Minibinder mutations against a C2 domain-containing protein

The target is a C2 domain-containing protein from the core genistoids.

Target sequence: MENDSNRIVSRIQDGVISRRNVYLGLHLEIFYAEDIDNPSNYPDVFNREYRLVVWVNPNEEFSTIPVEGLLNPVWNASGVILLKKFPGYHTFLNVEVLRVNSMNDPGTSSGVIIVGKVKIPLPKILYGETIGRFELVREMGEGFKFEGHIHLSMKLRKYIYV

Starting binder sequence: NDESLFRFLFLLYQKFFPNFQYRGKVTDDEEELSKRTNVMIVIDDEDSETWIVFVVDPDGNHSSRKVPKDTKITFKR

Predicted complex (target, then binder):
Amino acid sequence: MENDSNRIVSRIQDGVISRRNVYLGLHLEIFYAEDIDNPSNYPDVFNREYRLVVWVNPNEEFSTIPVEGLLNPVWNASGVILLKKFPGYHTFLNVEVLRVNSMNDPGTSSGVIIVGKVKIPLPKILYGETIGRFELVREMGEGFKFEGHIHLSMKLRKYIYV
Amino acid sequence: NDESLFRFLFLLYQKFFPNFQYRGKVTDDEEELSKRTNVMIVIDDEDSETWIVFVVDPDGNHSSRKVPKDTKITFKR
């Protein structure tokens, strides 16, 4: 396995593709959150609009569009994060669920609150897929509590730029 | 350089996924270049005997389709 480079030089049969910039990418499907921001626990939330923010490398963040939802906001968003190297055992997808446009909610002057977060290990083999239901944690001033789940999948794929 | 190519490919690829967006800064030159370049990206997925081919034309229209793996692909810039 070529572990030093996401730039895998491959011989595509018949030689039609003359450029051979091969990149590794993490294909994401972001489905929905489950049981977040429950009104029983957060009755003073007036605007329930949410986006997901994700990254593998800290300087390369990506987000969904915002969606409205009570308890179970749904994005059904697809995307790709191009990777600079093959994932190691300490390579994670970082996920934050943000409530946005919450200017009237207690505890935020920006209208944005992180309602849950999780780190999910990347697949460790090419074409490997991780699909599941991942528990979110919510930071409280003096600790953490569990705050629902995020449903998503990820798969390692090769991308050839021609 | 590699960082510039990576960012350019990312901007072009982002056109295929409008509901999933890079949050970083994009220069005006990168944005303008992405509108003027014919681009083809081939995706190799083990689970099929096919490639997925994404194409963007100079007018900003984009499409994707599946082709058999090792299909002869010609690309004109």

Every structure described here, and every gain, loss or lack of change in binding, is a computed estimate rather than a measurement.

What happens when the starting binder takes D2G and F6L? Predicted binding is about the same, so the start remains the current lead. In the first helix, L6 keeps the phenylalanine's contact with target L82 and adds Y23 and K84, suggesting that leucine can fill this spot. Binder position 2 makes no lasting contact in either form.

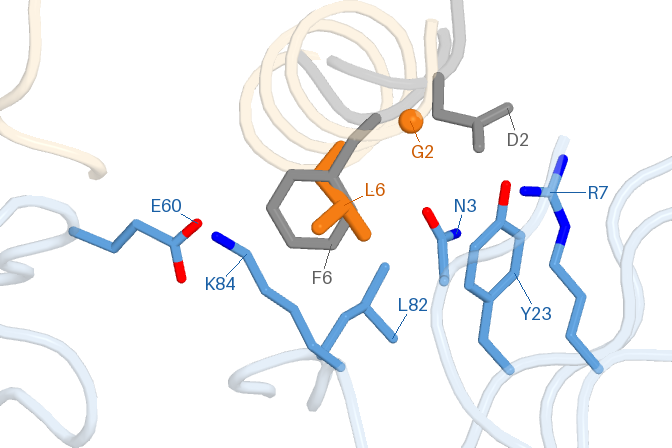
F6L and D2G are shown with target Y23, L82 and K84, with old side chains gray, new ones orange and target residues blue. These views use one predicted model apiece and draw its polar contacts as dashes; the discussion ignores those that don't recur across predictions.

How does the design fare with Y22A? It is expected to be a far weaker binder, and the mutation is dropped. Y22, in the binder's first strand, lies against target E60 and F62. Alanine probably leaves that surface uncovered, though the variant cannot be placed reliably on the target.

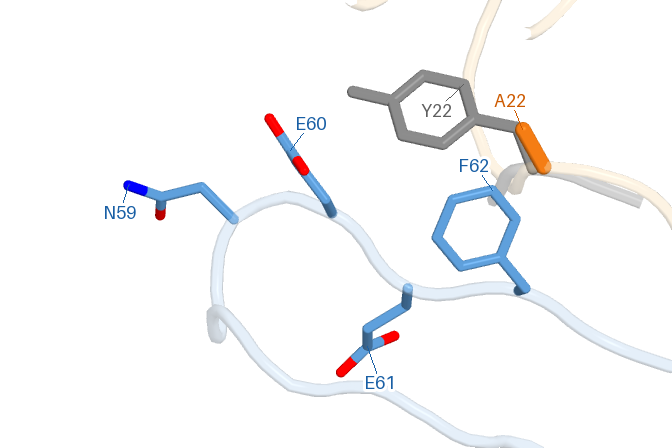
Y22A is shown with target E60, E61 and F62.

What do I41V and D70L do together? They leave predicted binding essentially unchanged and are not kept. In the second strand, valine meets target Y159 as isoleucine does, so the extra carbon seems dispensable. Binder loop position 70 has no steady partner before or after.

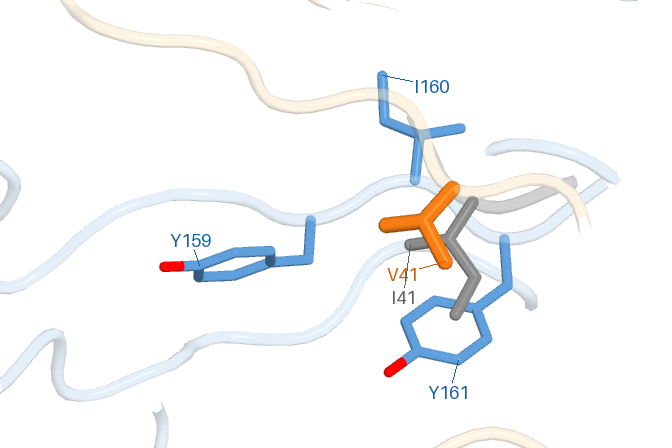
I41V is shown with target Y159, I160 and Y161.

Does Y22F change the prediction? The variant is expected to bind about equally well, and the current lead stays. Although the pose shifts, phenylalanine still rests on target E60 and F62. Set beside the alanine trial, this suggests that the ring matters and the hydroxyl is optional.

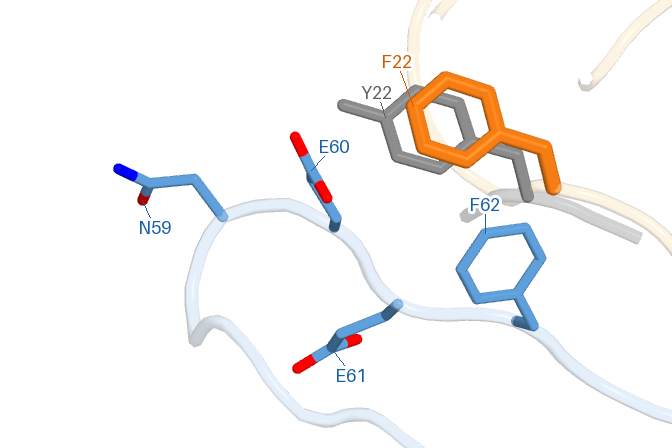
Y22F appears beside target E60, E61 and F62.

What comes of D47W? Expected binding holds steady, and the mutation is left behind. The binder's loop aspartate forms a salt bridge with target K155, while tryptophan finds no regular partner. That bridge appears to contribute little.

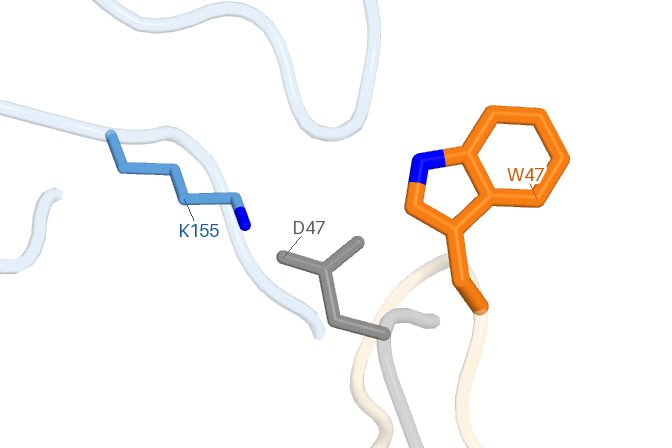
D47W is shown with target K155.

How does R23Y compare with the current lead? A weaker binder is expected, so arginine stays. Just past the first strand, R23 touches target V53, F62 and S63 and makes both a backbone hydrogen bond and a salt bridge with E61, despite the like charge of target R51 nearby. A neutral ring may suit this site poorly, but the variant's placement is too uncertain to tell.

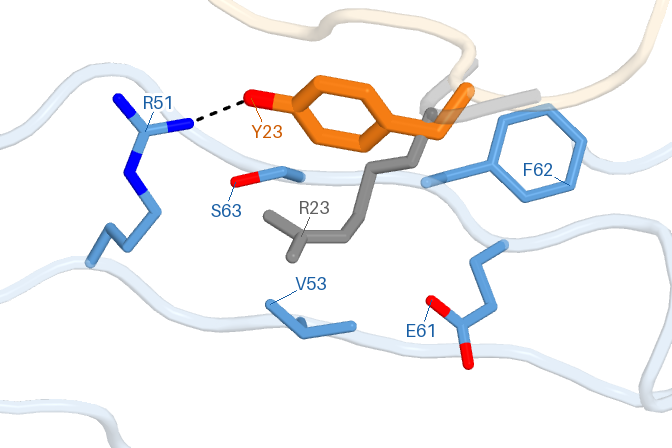
R23Y is shown with target R51, V53, E61, F62 and S63.

What is the effect of D70G with F75V? This design is expected to be a stronger binder and becomes the current lead. Both mutations lie in loops: position 70 still has no steady contact, and valine touches target V162 as phenylalanine does. Elsewhere, binder L9 gains target L82, while polar links to target Y127 and K155 are lost. These contacts do not clearly explain the gain, and neither mutation can be credited alone.

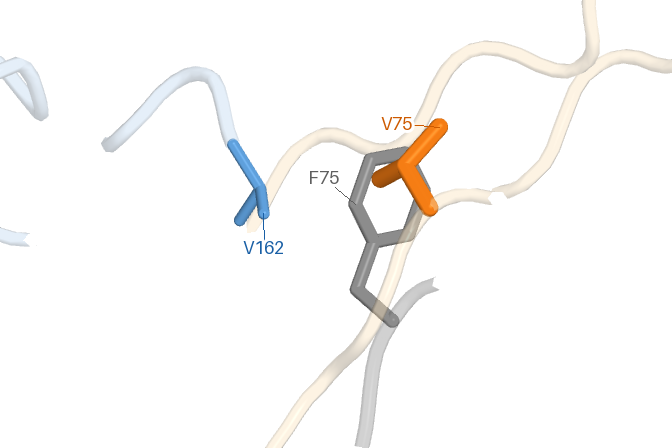
F75V is shown with target V162, the old binder overlaid on the new pose.

Where does R36F take the design? It is expected to make a weaker binder and is set aside. The loop arginine hydrogen-bonds to target Y161, which phenylalanine only grazes. Losing that bond plausibly costs something, as may the loss of contact between binder V75 and target V162.

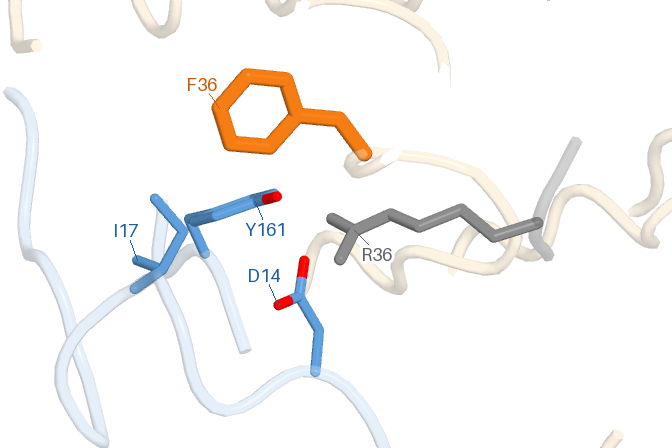
R36F is shown with target D14, I17 and Y161, the old binder overlaid on the new pose.

What about L11I and V39M? The pair is expected to give a weaker binder and is not carried forward. In the current lead, V39 of the second strand makes a backbone hydrogen bond with target V162, whereas methionine leans on Y161 without that bond. Disturbed strand pairing is one possible cause, but L11I could affect the binder's helix even without a steady target contact.

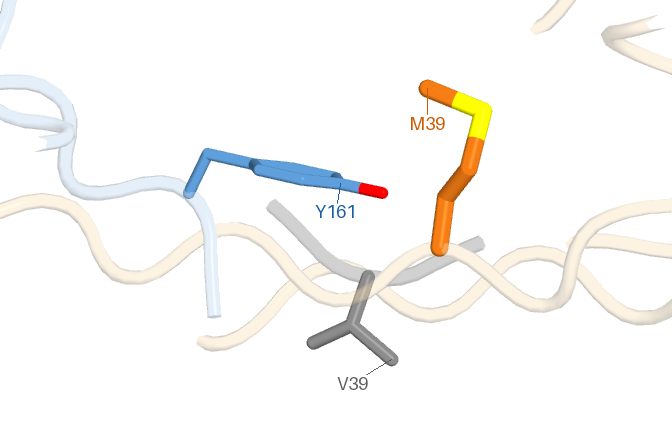
V39M is shown with target Y161, the old binder overlaid on the new pose.

How does the binder respond to I43D? A stronger binder is expected, and this becomes the current lead. Like isoleucine, the aspartate at the end of the second strand touches target Y127 and K158 and pairs with the K158 backbone. Its carboxylate adds a hydrogen bond to Y127 and a salt bridge with K158, which likely explains the gain. Binder I41 also settles against target I160.

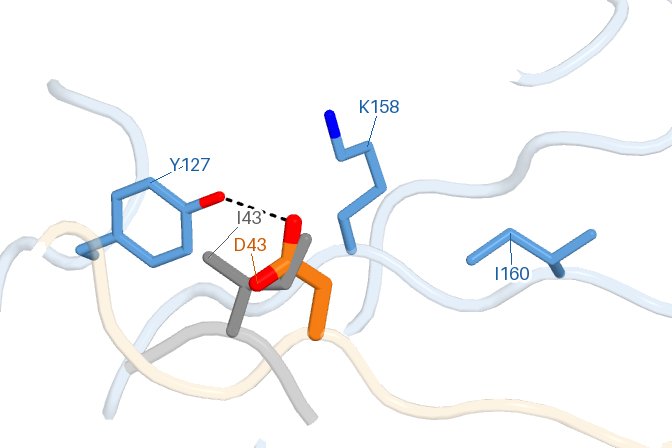
I43D is shown with target Y127, K158 and I160.

What follows from F6I and K76D? The result is expected to be a weaker binder, so neither is kept. Binder F6 now spans target Y23, L82, L83 and K84, but isoleucine reaches only Y23 and L82, and the pose shifts. Near the binder's C terminus, D76 gains a backbone hydrogen bond with target S10, where lysine has no steady contact. Isoleucine, branched close to the backbone, may fit less well than phenylalanine or leucine, though this trial does not isolate it.

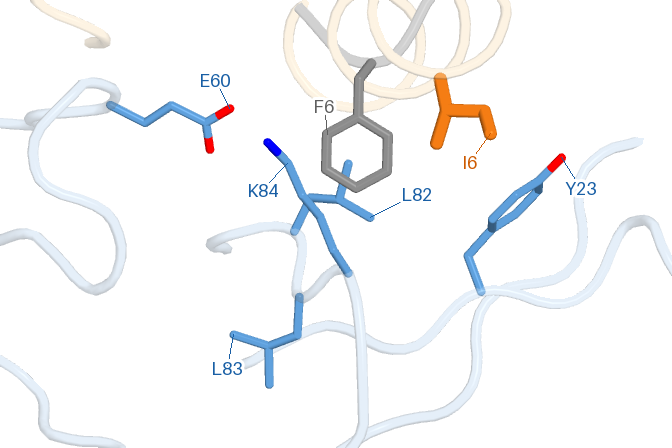
F6I is shown with target Y23, L82, L83 and K84.

How do Y13L and R23K fare? Together they are expected to yield a stronger binder, and both join the current lead. In the helix, L13 keeps tyrosine's contacts with target V80 and Y159 and adds L82. K23 retains the backbone bond to target E61 and contact with F62, but gives up V53, S63 and the E61 salt bridge, and no longer sits close to target R51. Better hydrophobic packing, less charge repulsion or both could be responsible.

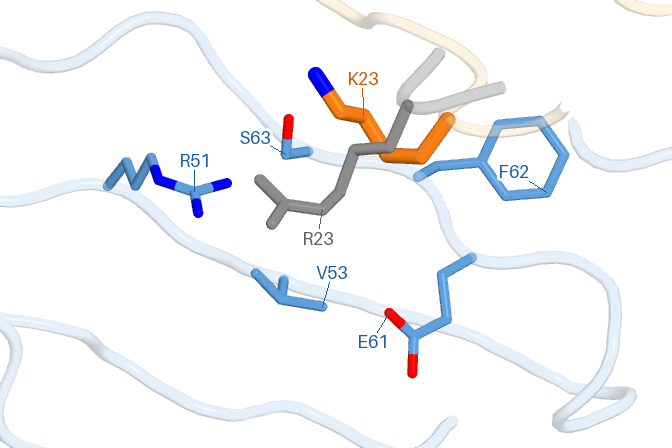
R23K is shown with target R51, E61 and F62.

Do D43E and E46D make a difference? They are expected to produce a weaker binder and are dropped. The longer E43 still hydrogen-bonds to target Y127 but loses the salt bridge and backbone bond with K158, making a backbone bond to R157 instead. In the following loop, the shorter D46 loses contact with target Y127. Both charges are conserved, so side-chain length probably matters at one or both positions.

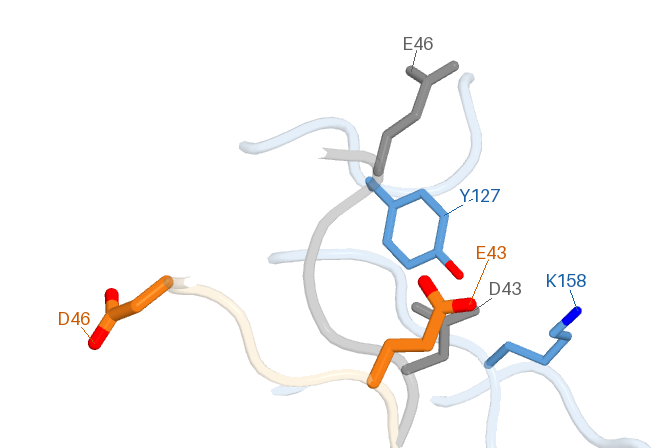
D43E and E46D are shown with target Y127 and K158.

What does F6A do? A far weaker binder is expected, and phenylalanine stays. In the current lead its ring covers target Y23, E60, L82, L83 and K84, while alanine merely brushes L82. Binder L13 also loses target L82. With leucine tolerated earlier, the likely requirement is hydrophobic bulk of a suitable shape.

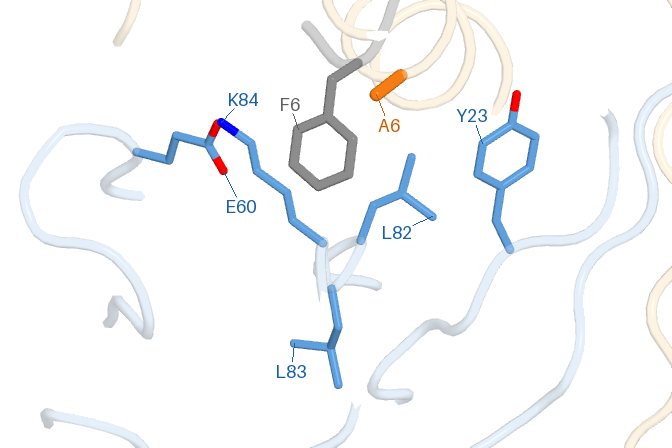
F6A is shown with target Y23, E60, L82, L83 and K84.

How does I41K turn out? The variant is expected to be a much weaker binder and is discarded. Lysine keeps isoleucine's backbone bond to target I160 and its contacts with I160 and V162, so the local contacts alone do not explain the drop. Since valine is tolerated in the starting design, the likely cost is placing a charge against these nonpolar side chains.

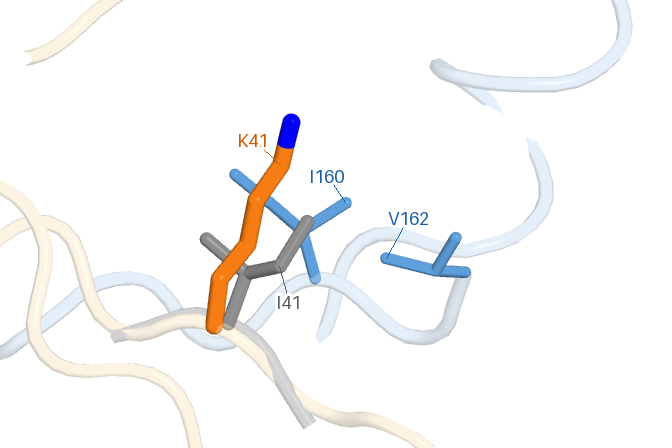
I41K is shown with target I160 and V162.

What happens with T71F and T74F? The expectation is a far weaker binder, so both threonines stay. In the binder's C-terminal loop, T71 skims target I12 and T74 skims S10 and R11. F71 has no steady partner, while F74 rests on target R11, and binder E3 loses its salt bridge with target K84. The contacts leave the size of the loss unexplained.

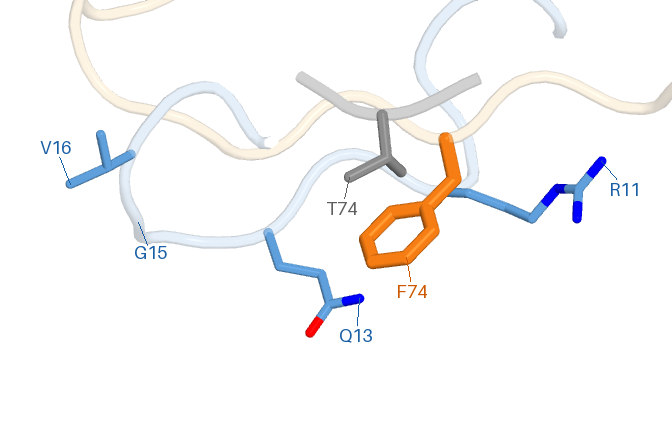
T74F is shown with target R11, Q13, G15 and V16.

What is the outcome of F8Y and V67P? This design is expected to be a far weaker binder, and the current lead is retained. Either ring at helix position 8 only grazes target Y161, and position 67 in the fourth strand makes no steady target contact. Proline lacks the backbone NH used in strand pairing and may disturb the binder's fold, though the two mutations are not separated.

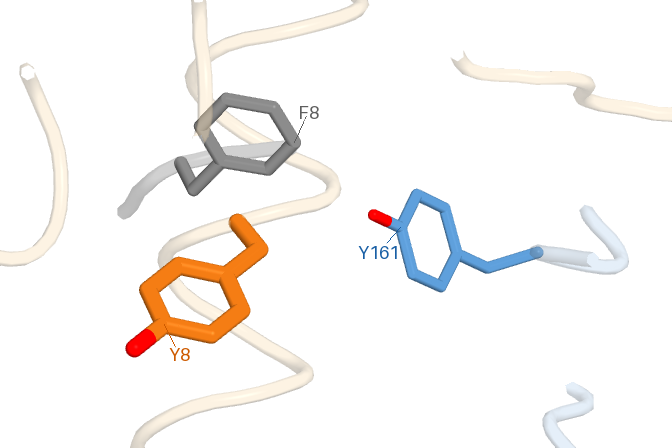
F8Y is shown with target Y161.

The best design overall carries Y13L, R23K, I43D, D70G and F75V. It is expected to be a far stronger binder than the start, and its interface is predicted with confidence.

Final binder sequence: NDESLFRFLFLLLQKFFPNFQYKGKVTDDEEELSKRTNVMIVDDDEDSETWIVFVVDPDGNHSSRKVPKGTKITVKR

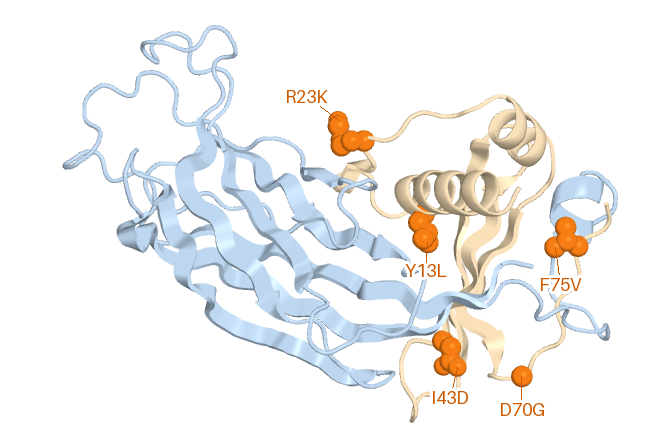
The whole final complex is shown with the target pale blue, the binder pale orange and side chains that differ from the start as orange spheres.

The predictions favor a binder that covers the target's hydrophobic surface and pairs with its backbone along two stretches. Large nonpolar side chains at binder positions 6, 9, 10 and 13 surround target L82, while binder F17 and F20 cover the area around target S78 to I81. One paired stretch, binder 19 to 23, runs along target E61 to I65 and favors an aromatic ring at 22, with lysine or arginine at 23. The other, binder 39 to 43, runs along target K158 to V162 and favors a nonpolar residue at 41 and aspartate at 43, facing target Y127 and K158. Binder R36 supplies a hydrogen bond to target Y161.

The predictions argue against alanine at binder position 6 or 22, lysine at 41, tyrosine at 23 and phenylalanine at 36. With less certainty about the individual cause, they also disfavor proline in the fourth strand, bulky rings at 71 and 74, and exchanging the lengths of the acids at 43 and 46.